Swaps in a minibinder against Bacillus subtilis SirA

The target was the sporulation inhibitor of replication protein SirA: MERHYYTYLIKEEFANHYFGRESVMFELFQDYHWTSLEKQQYEMTEKQIQYITQPIPILHMHQRLKMNLNKTDYRQLDYIYRIALPKAKGHATFMMKEHMIEIVASGDYEAETIFFEVLRKVSPCFLAMDFNSKRYGWLNPVKERNFV

The starting 70-residue minibinder: DRRAEKALEIARVQIPHLREVRAESRRTGDSREFMRKFDEFMEFLDEVFSYYGLDEEKEEFKRQAREIAG

A model of the two together, with the target as the first chain:
Amino acid sequence: MERHYYTYLIKEEFANHYFGRESVMFELFQDYHWTSLEKQQYEMTEKQIQYITQPIPILHMHQRLKMNLNKTDYRQLDYIYRIALPKAKGHATFMMKEHMIEIVASGDYEAETIFFEVLRKVSPCFLAMDFNSKRYGWLNPVKERNFV
Amino acid sequence: DRRAEKALEIARVQIPHLREVRAESRRTGDSREFMRKFDEFMEFLDEVFSYYGLDEEKEEFKRQAREIAG
Repeated sequence: MERHYYTYLIKEEFANHYFGRESVMFELFQDYHWTSLEKQQYEMTEKQIQYITQPIPILHMHQRLKMNLNKTDYRQLDYIYRIALPKAKGHATFMMKEHMIEIVASGDYEAETIFFEVLRKVSPCFLAMDFNSKRYGWLNPVKERNFV
Repeated sequence: DRRAEKALEIARVQIPHLREVRAESRRTGDSREFMRKFDEFMEFLDEVFSYYGLDEEKEEFKRQAREIAG
């Protein structure tokens, strides 16, 4: 079964506030990606998402991906990275965009975990969301998120 | 409307963050980050709060942000 993840870099003040309340953030992103909205509502939802998130650090991400995938069988074309696990156990595609990262994976969950491990080394504030399965979570839990 | 409630919550979170950034700007003498965040917040209020008809709340958050700016 194919898994689709939408991954955003959340600004620290909002990541800290919403820790333990990720469902509130998930609803905002779900409206944007998975719900048919009127044009004006779509635009306002987009402005809210852009306000609480940061652009993807594209150059830094390329460097981190190449460094962490050097022993993995991968292919790259522009902002797209594809990996395949040995023995056809699974595969994953990582697509970087200016403000979001899309990850599509199938087979063994190890496939997308390889990409998630790279992301959590970049920032503790990446939130990954799978709208079809209604699963979401921080890729690197912040140890010092207390009393917010 | 639940989307309007999210906009209100975003503004409520941003106010104490602006206070922290402003306090840092006064300590260092460098206001560039505060001014950027202040301008972004004012634009967010103008665009999003106006759309949801939150005019009273918009003016109150603007008042608080201006008070922080000093």

All structures and binding outcomes here are predictions, with no affinity measurements behind them.

1. R2N left computed binding essentially unchanged, so the starting design remained the current lead. Arg2, in binder helix 1, had formed a salt bridge with SirA Asp31, whereas Asn2 hydrogen-bonded to SirA Glu27. The bridge was probably dispensable because binder Arg3 also paired with Asp31.

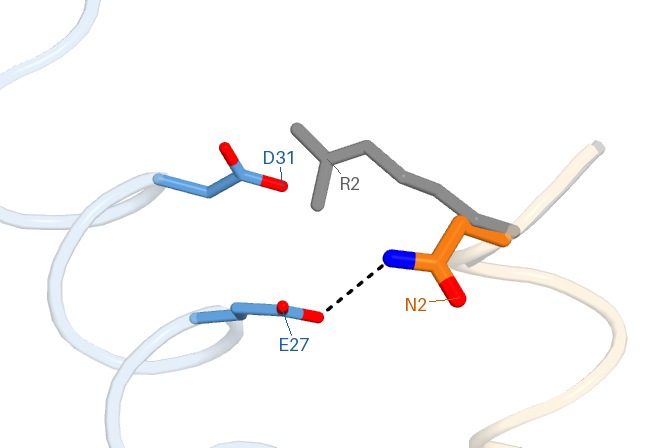
R2N near SirA Glu27 and Asp31, with the old side chain gray, the new one orange and target residues blue. Only one of the repeated predictions is pictured each time, with dashes for its possible hydrogen bonds; the text follows the consensus of the predictions, so the two can differ.

2. F41M/V48Y ranked far worse and was dropped. In binder helix 2, Phe41 had only grazed SirA Tyr51, while Val48 had rested against SirA Gln48. The variant could not be placed reliably on the target, so there were no new contacts to explain the loss or assign it to either swap.

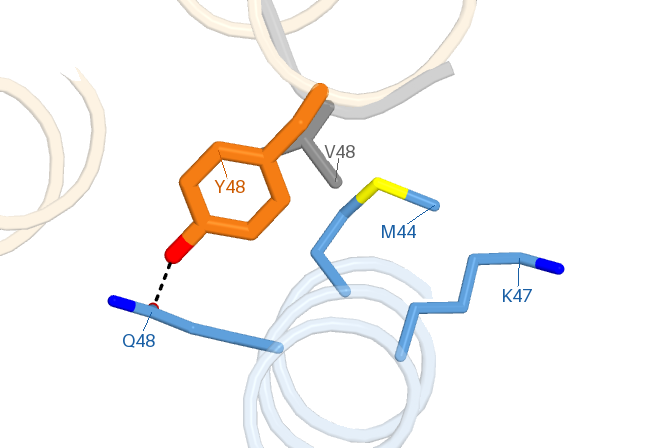
V48Y with SirA Met44, Lys47 and Gln48.

3. F41A/V48Y also gave a large predicted loss. Binder Ala41 still brushed SirA Tyr51, and Tyr48 lay against SirA Met44 and Gln48, hydrogen-bonding to the latter. Over in helix 1, however, binder Lys6 lost its packing against SirA Val24 and Glu27. The bulky ring may have disturbed how the helices sat, although removing Phe41 could also have loosened the binder's fold.

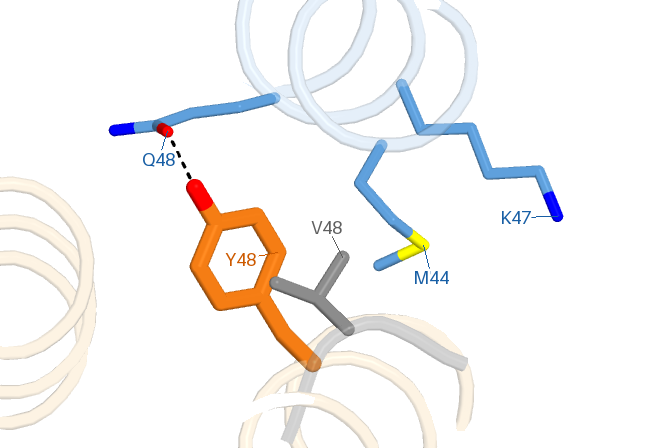
V48Y beside target residues Met44, Lys47 and Gln48.

4. Y51I was disfavored by the calculation. Binder Tyr51, in helix 2, had spread across SirA Gln40, Gln41 and Met44, whereas isoleucine kept Gln40 and Met44 but missed Gln41. Binder Val48 also came away from SirA Gln48. A shorter, branched side chain seemed a poor substitute for a flat ring on this surface.

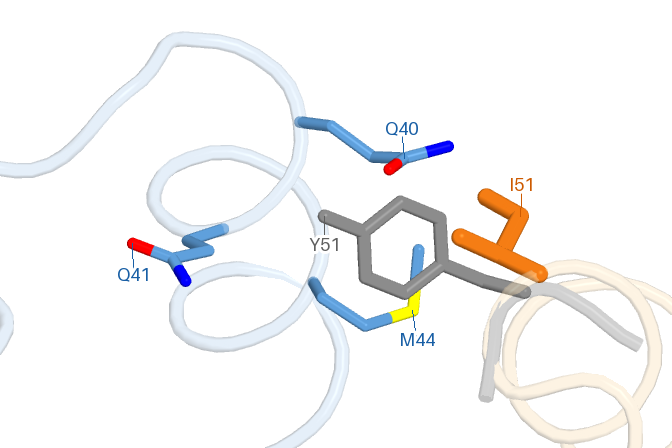
Y51I with SirA Gln40, Gln41 and Met44.

5. H17Y/F44L ranked about level with the current lead and was not kept. In binder helix 1, Tyr17 still leaned on SirA Glu13 but lacked the histidine's hydrogen bond. In helix 2, Leu44 kept the phenylalanine's contact with SirA Tyr51 and gave up Gln48. New hydrogen bonds from binder Arg3 to SirA Gln41 and from binder Gln14 to SirA Glu13 may have compensated.

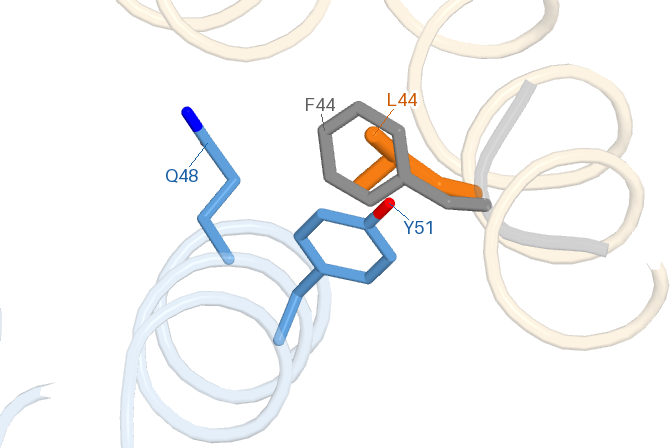
F44L next to SirA Gln48 and Tyr51.

6. With F41L/F44E, computed binding went down sharply. The binder took a different pose, in which neither new residue kept a stable contact with the target. Phe44 had covered SirA Gln48 and Tyr51, and burying a carboxylate there would probably be costly, though the swap at the more peripheral Phe41 may have contributed.

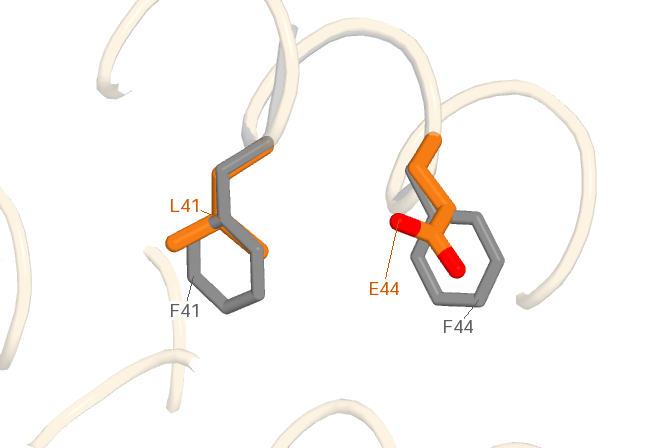
F44E and F41L, with the old binder laid onto the new pose.

7. K6R/E60D ranked better and became the current lead. Binder Lys6 had lain along SirA Val24, Glu27 and Leu28, pairing with Glu27; Arg6 kept Leu28 and bridged to SirA Asp31 instead. Binder Tyr51 and Tyr52 both gained hydrogen bonds to SirA Gln41. Position 60, in binder helix 3, had no lasting target contact before or after, so arginine's longer reach was the likelier cause, but the swaps were not tested apart.

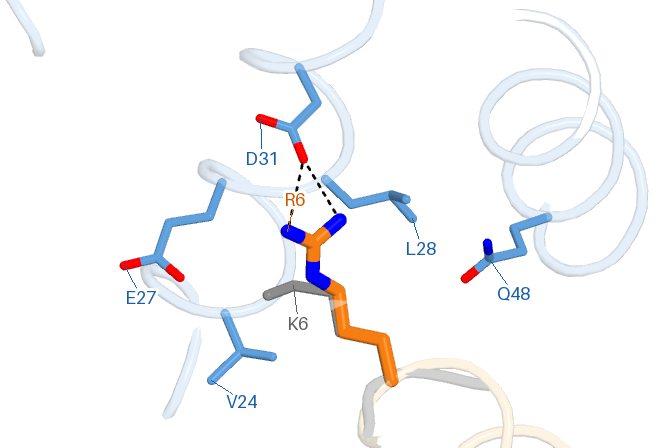
K6R among SirA Val24, Glu27, Leu28, Asp31 and Gln48.

8. F44Y/V48Y was strongly disfavored by the calculation. Both new tyrosines hydrogen-bonded to SirA Gln48, where their predecessors had simply packed. Meanwhile binder Arg6 abandoned its bridge to SirA Asp31 and also engaged Gln48, and binder Tyr51 and Tyr52 lost their packing against SirA Gln41. The added hydrogen bonds apparently could not pay for crowding the middle of the interface.

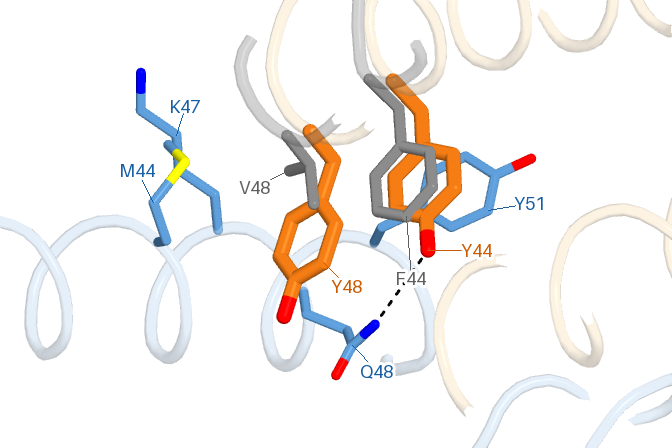
V48Y and F44Y with SirA Met44, Lys47, Gln48 and Tyr51.

9. Q14R/E40Y produced a predicted loss. Binder Arg14 kept the glutamine's hydrogen bond and packing with SirA Tyr51 and added contact with SirA Phe14 and a bridge to Glu13, but it came close to the target's positive Lys11. Tyr40, in binder helix 2, settled against SirA Tyr51. Charge repulsion may have mattered, as may the loss of hydrogen bonds from binder His17 to SirA Glu13 and from binder Tyr51 and Tyr52 to SirA Gln41.

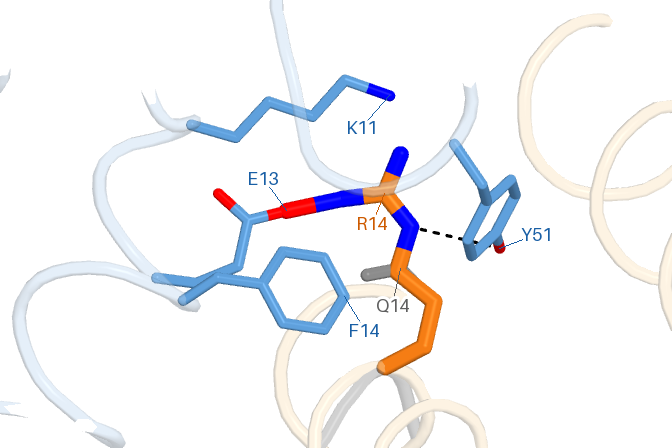
Q14R with SirA Lys11, Glu13, Phe14 and Tyr51.

10. E47D/Y51F made no appreciable difference to computed binding, and the current lead stood. In binder helix 2, the shorter Asp47 preserved the salt bridge to SirA Lys47. Phe51 lost the hydrogen bond to SirA Gln41 but still covered Gln40, Gln41 and Met44. Set beside the isoleucine result, this suggested that the ring mattered more than its hydroxyl.

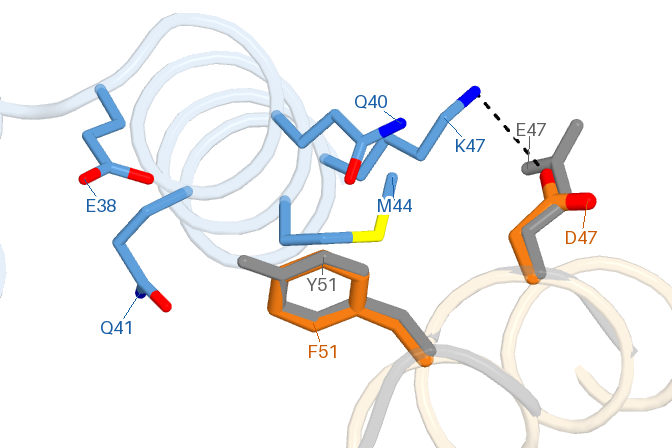
Y51F and E47D with SirA Glu38, Gln40, Gln41, Met44 and Lys47.

11. Q14E gave a slight predicted gain and was carried forward. Binder Glu14, nearly the same shape as glutamine, retained the packing and hydrogen bond with SirA Tyr51. A carboxylate may accept that bond more strongly, but it also sat near the negative SirA Glu13, and binder Lys37 now approached SirA Lys11, so the contacts did not clearly explain the gain.

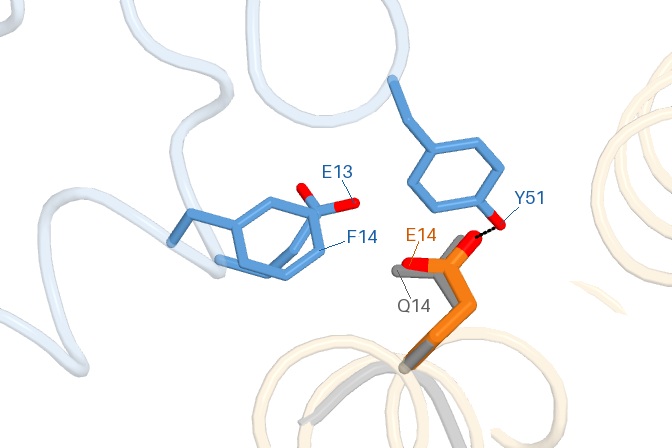
Q14E beside SirA Glu13, Phe14 and Tyr51.

12. D1N/E40L ranked slightly better and became the current lead. The binder's first residue made no persistent target contact in either form. Binder Glu40 had skimmed SirA Lys11 and Tyr51, and Leu40 skimmed only Tyr51. Both swaps removed negative charge, but nothing at the interface accounted for the improvement.

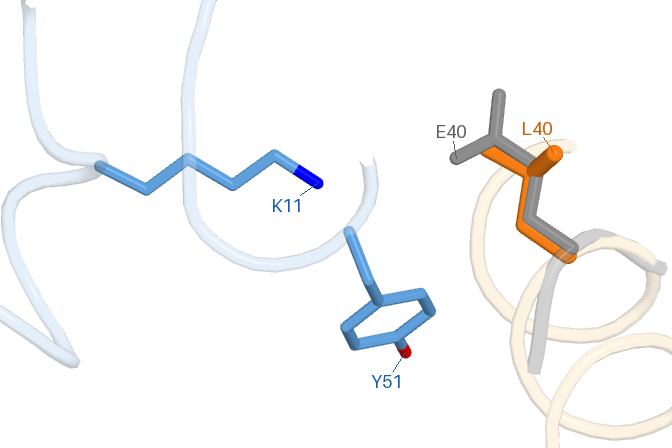
E40L near SirA Lys11 and Tyr51.

13. Computed binding went down slightly with V48L. Leucine touched the same SirA residues that valine did in the current lead: Met44, Lys47 and Gln48. Yet binder Ile10 lost its packing against Gln48, and binder Arg3 and Tyr52 lost theirs against SirA Gln41. Even modest extra bulk here seemed to ease neighboring side chains off the target, consistent with the larger losses in the Tyr48 variants.

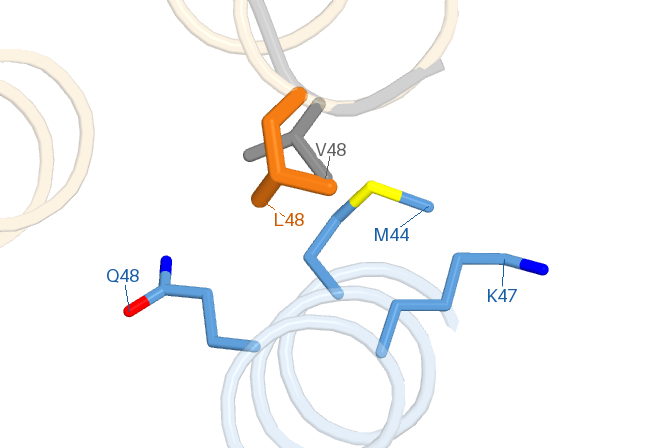
V48L with SirA Met44, Lys47 and Gln48.

14. A7Y/Y51F brought a large predicted loss. Ala7, in binder helix 1, had scarcely reached SirA Gln48, whereas Tyr7 pressed against it, and binder Arg3, Glu9 and Val13 each lost some packing. Phe51 kept its ring contacts but shed the hydrogen bonding to SirA Gln41. Since Y51F had been tolerated in variant 10, bulk at position 7 was the stronger suspect, although it was never tested alone.

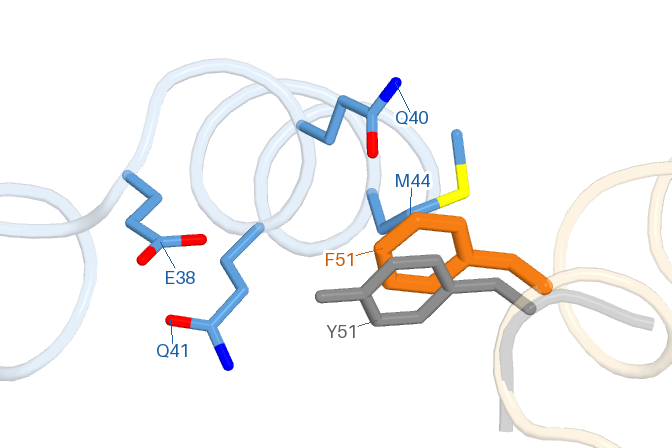
Y51F with SirA Glu38, Gln40, Gln41 and Met44.

15. L40E ranked about the same, so Leu40 stayed. The restored glutamate again lay at the fringe of SirA Lys11 and Tyr51. Binder Lys37 gained a bridge to SirA Glu13, while binder Tyr51 lost a hydrogen bond to SirA Gln41. This reversal suggested that leucine alone had contributed little to the small gain in variant 12.

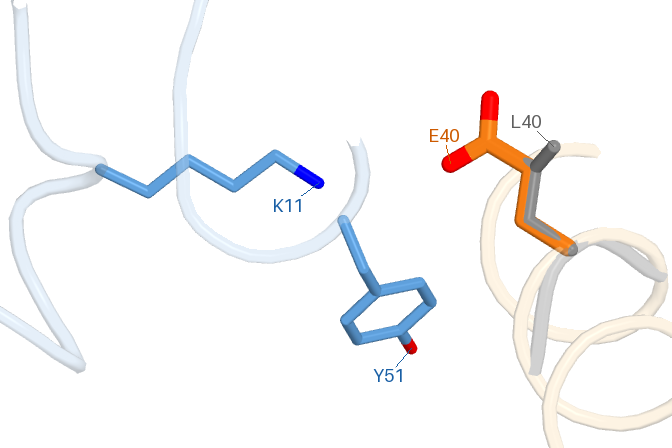
L40E near SirA Lys11 and Tyr51.

16. S31D/F49L was slightly favored by the calculation and became the current lead. Neither of these positions in binder helix 2 engaged the target consistently, before or after. Binder Lys37 no longer sat close to SirA Lys11, which may have relieved some repulsion, but any effect of the swaps appeared to be indirect.

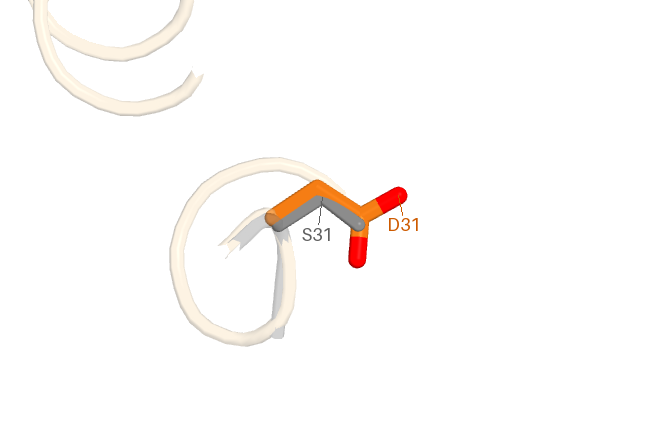
S31D on the binder, with no target residue close enough to draw.

17. R6W/E14P yielded neither a predicted gain nor a loss and was not adopted. Binder Trp6 lay across SirA Glu27, Leu28 and Asp31, giving up arginine's salt bridge, while binder Arg2 switched from Glu27 to Asp31 and perhaps stood in for it. Pro14 lost the hydrogen bond to SirA Tyr51 but nestled against that ring and SirA Phe14. Packing may have offset the lost polar contacts, despite proline's usual cost in a helix.

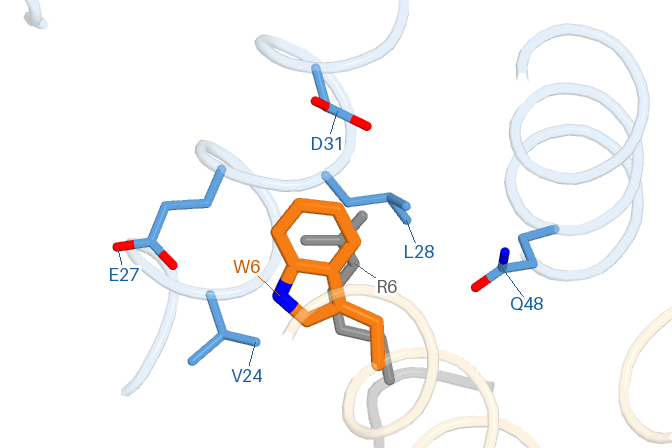
R6W among SirA Val24, Glu27, Leu28, Asp31 and Gln48.

18. E14N/Y51S ranked far worse. Binder Asn14 still hydrogen-bonded to SirA Tyr51 but no longer packed against it. Binder Tyr51 had covered SirA Gln40, Gln41 and Met44 and hydrogen-bonded to Glu38 and the Gln41 backbone; serine retained only Met44. The bridge from binder Glu47 to SirA Lys47 also disappeared. Losing the ring probably mattered, given Y51I, though Asn14 may have shared the blame.

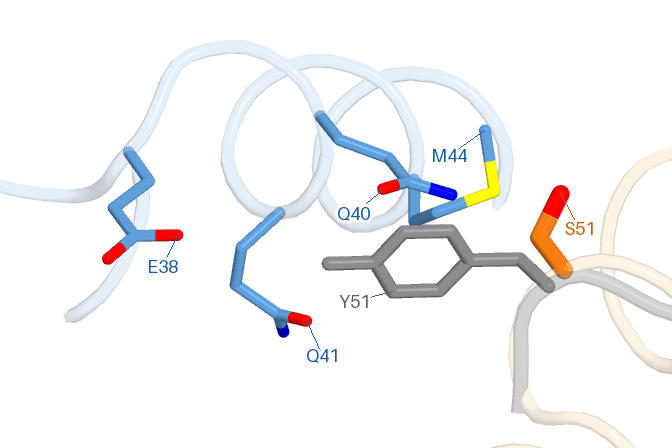
Y51S with SirA Glu38, Gln40, Gln41 and Met44.

The best design overall was variant 16, carrying D1N/K6R/Q14E/S31D/E40L/F49L/E60D. It ranked far better than the start, and its interface was predicted with confidence.

Its sequence: NRRAERALEIARVEIPHLREVRAESRRTGDDREFMRKFDLFMEFLDEVLSYYGLDEEKEDFKRQAREIAG

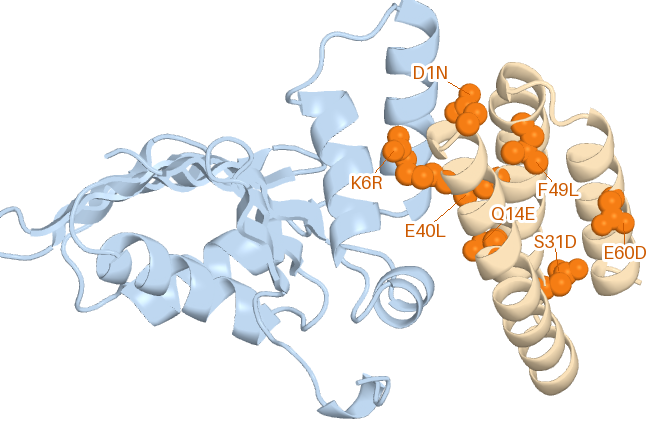
The final complex, with SirA pale blue, the binder pale orange and the side chains that differ from the start as orange spheres.

Against SirA, the predictions favored two binder helices presenting a snug, nonpolar middle with charged edges. In helix 1, Arg2, Arg3 and Arg6 met the target's acidic Glu27 and Asp31. Arg6 came with the clearest gain, although variants with tryptophan there or asparagine at position 2 held level. Binder Ile10 and Val13 covered the patch around SirA Phe14, and binder Glu9 paired with SirA Arg21, but these were never varied. At position 14, facing SirA Tyr51, glutamate was slightly preferred to glutamine.

In helix 2, the calculation favored a hydrophobic side chain at position 44 against SirA Tyr51, a compact valine at 48 against SirA Gln48, and an aromatic ring at 51 over SirA Gln40, Gln41 and Met44. Either acidic residue at 47 could pair with SirA Lys47. The things to avoid, inferred mostly from paired swaps, were bulk at binder positions 7 and 48, a charge at 44, arginine at 14 and loss of the ring at 51. New local contacts were no assurance of a predicted gain, particularly when established contacts elsewhere gave way.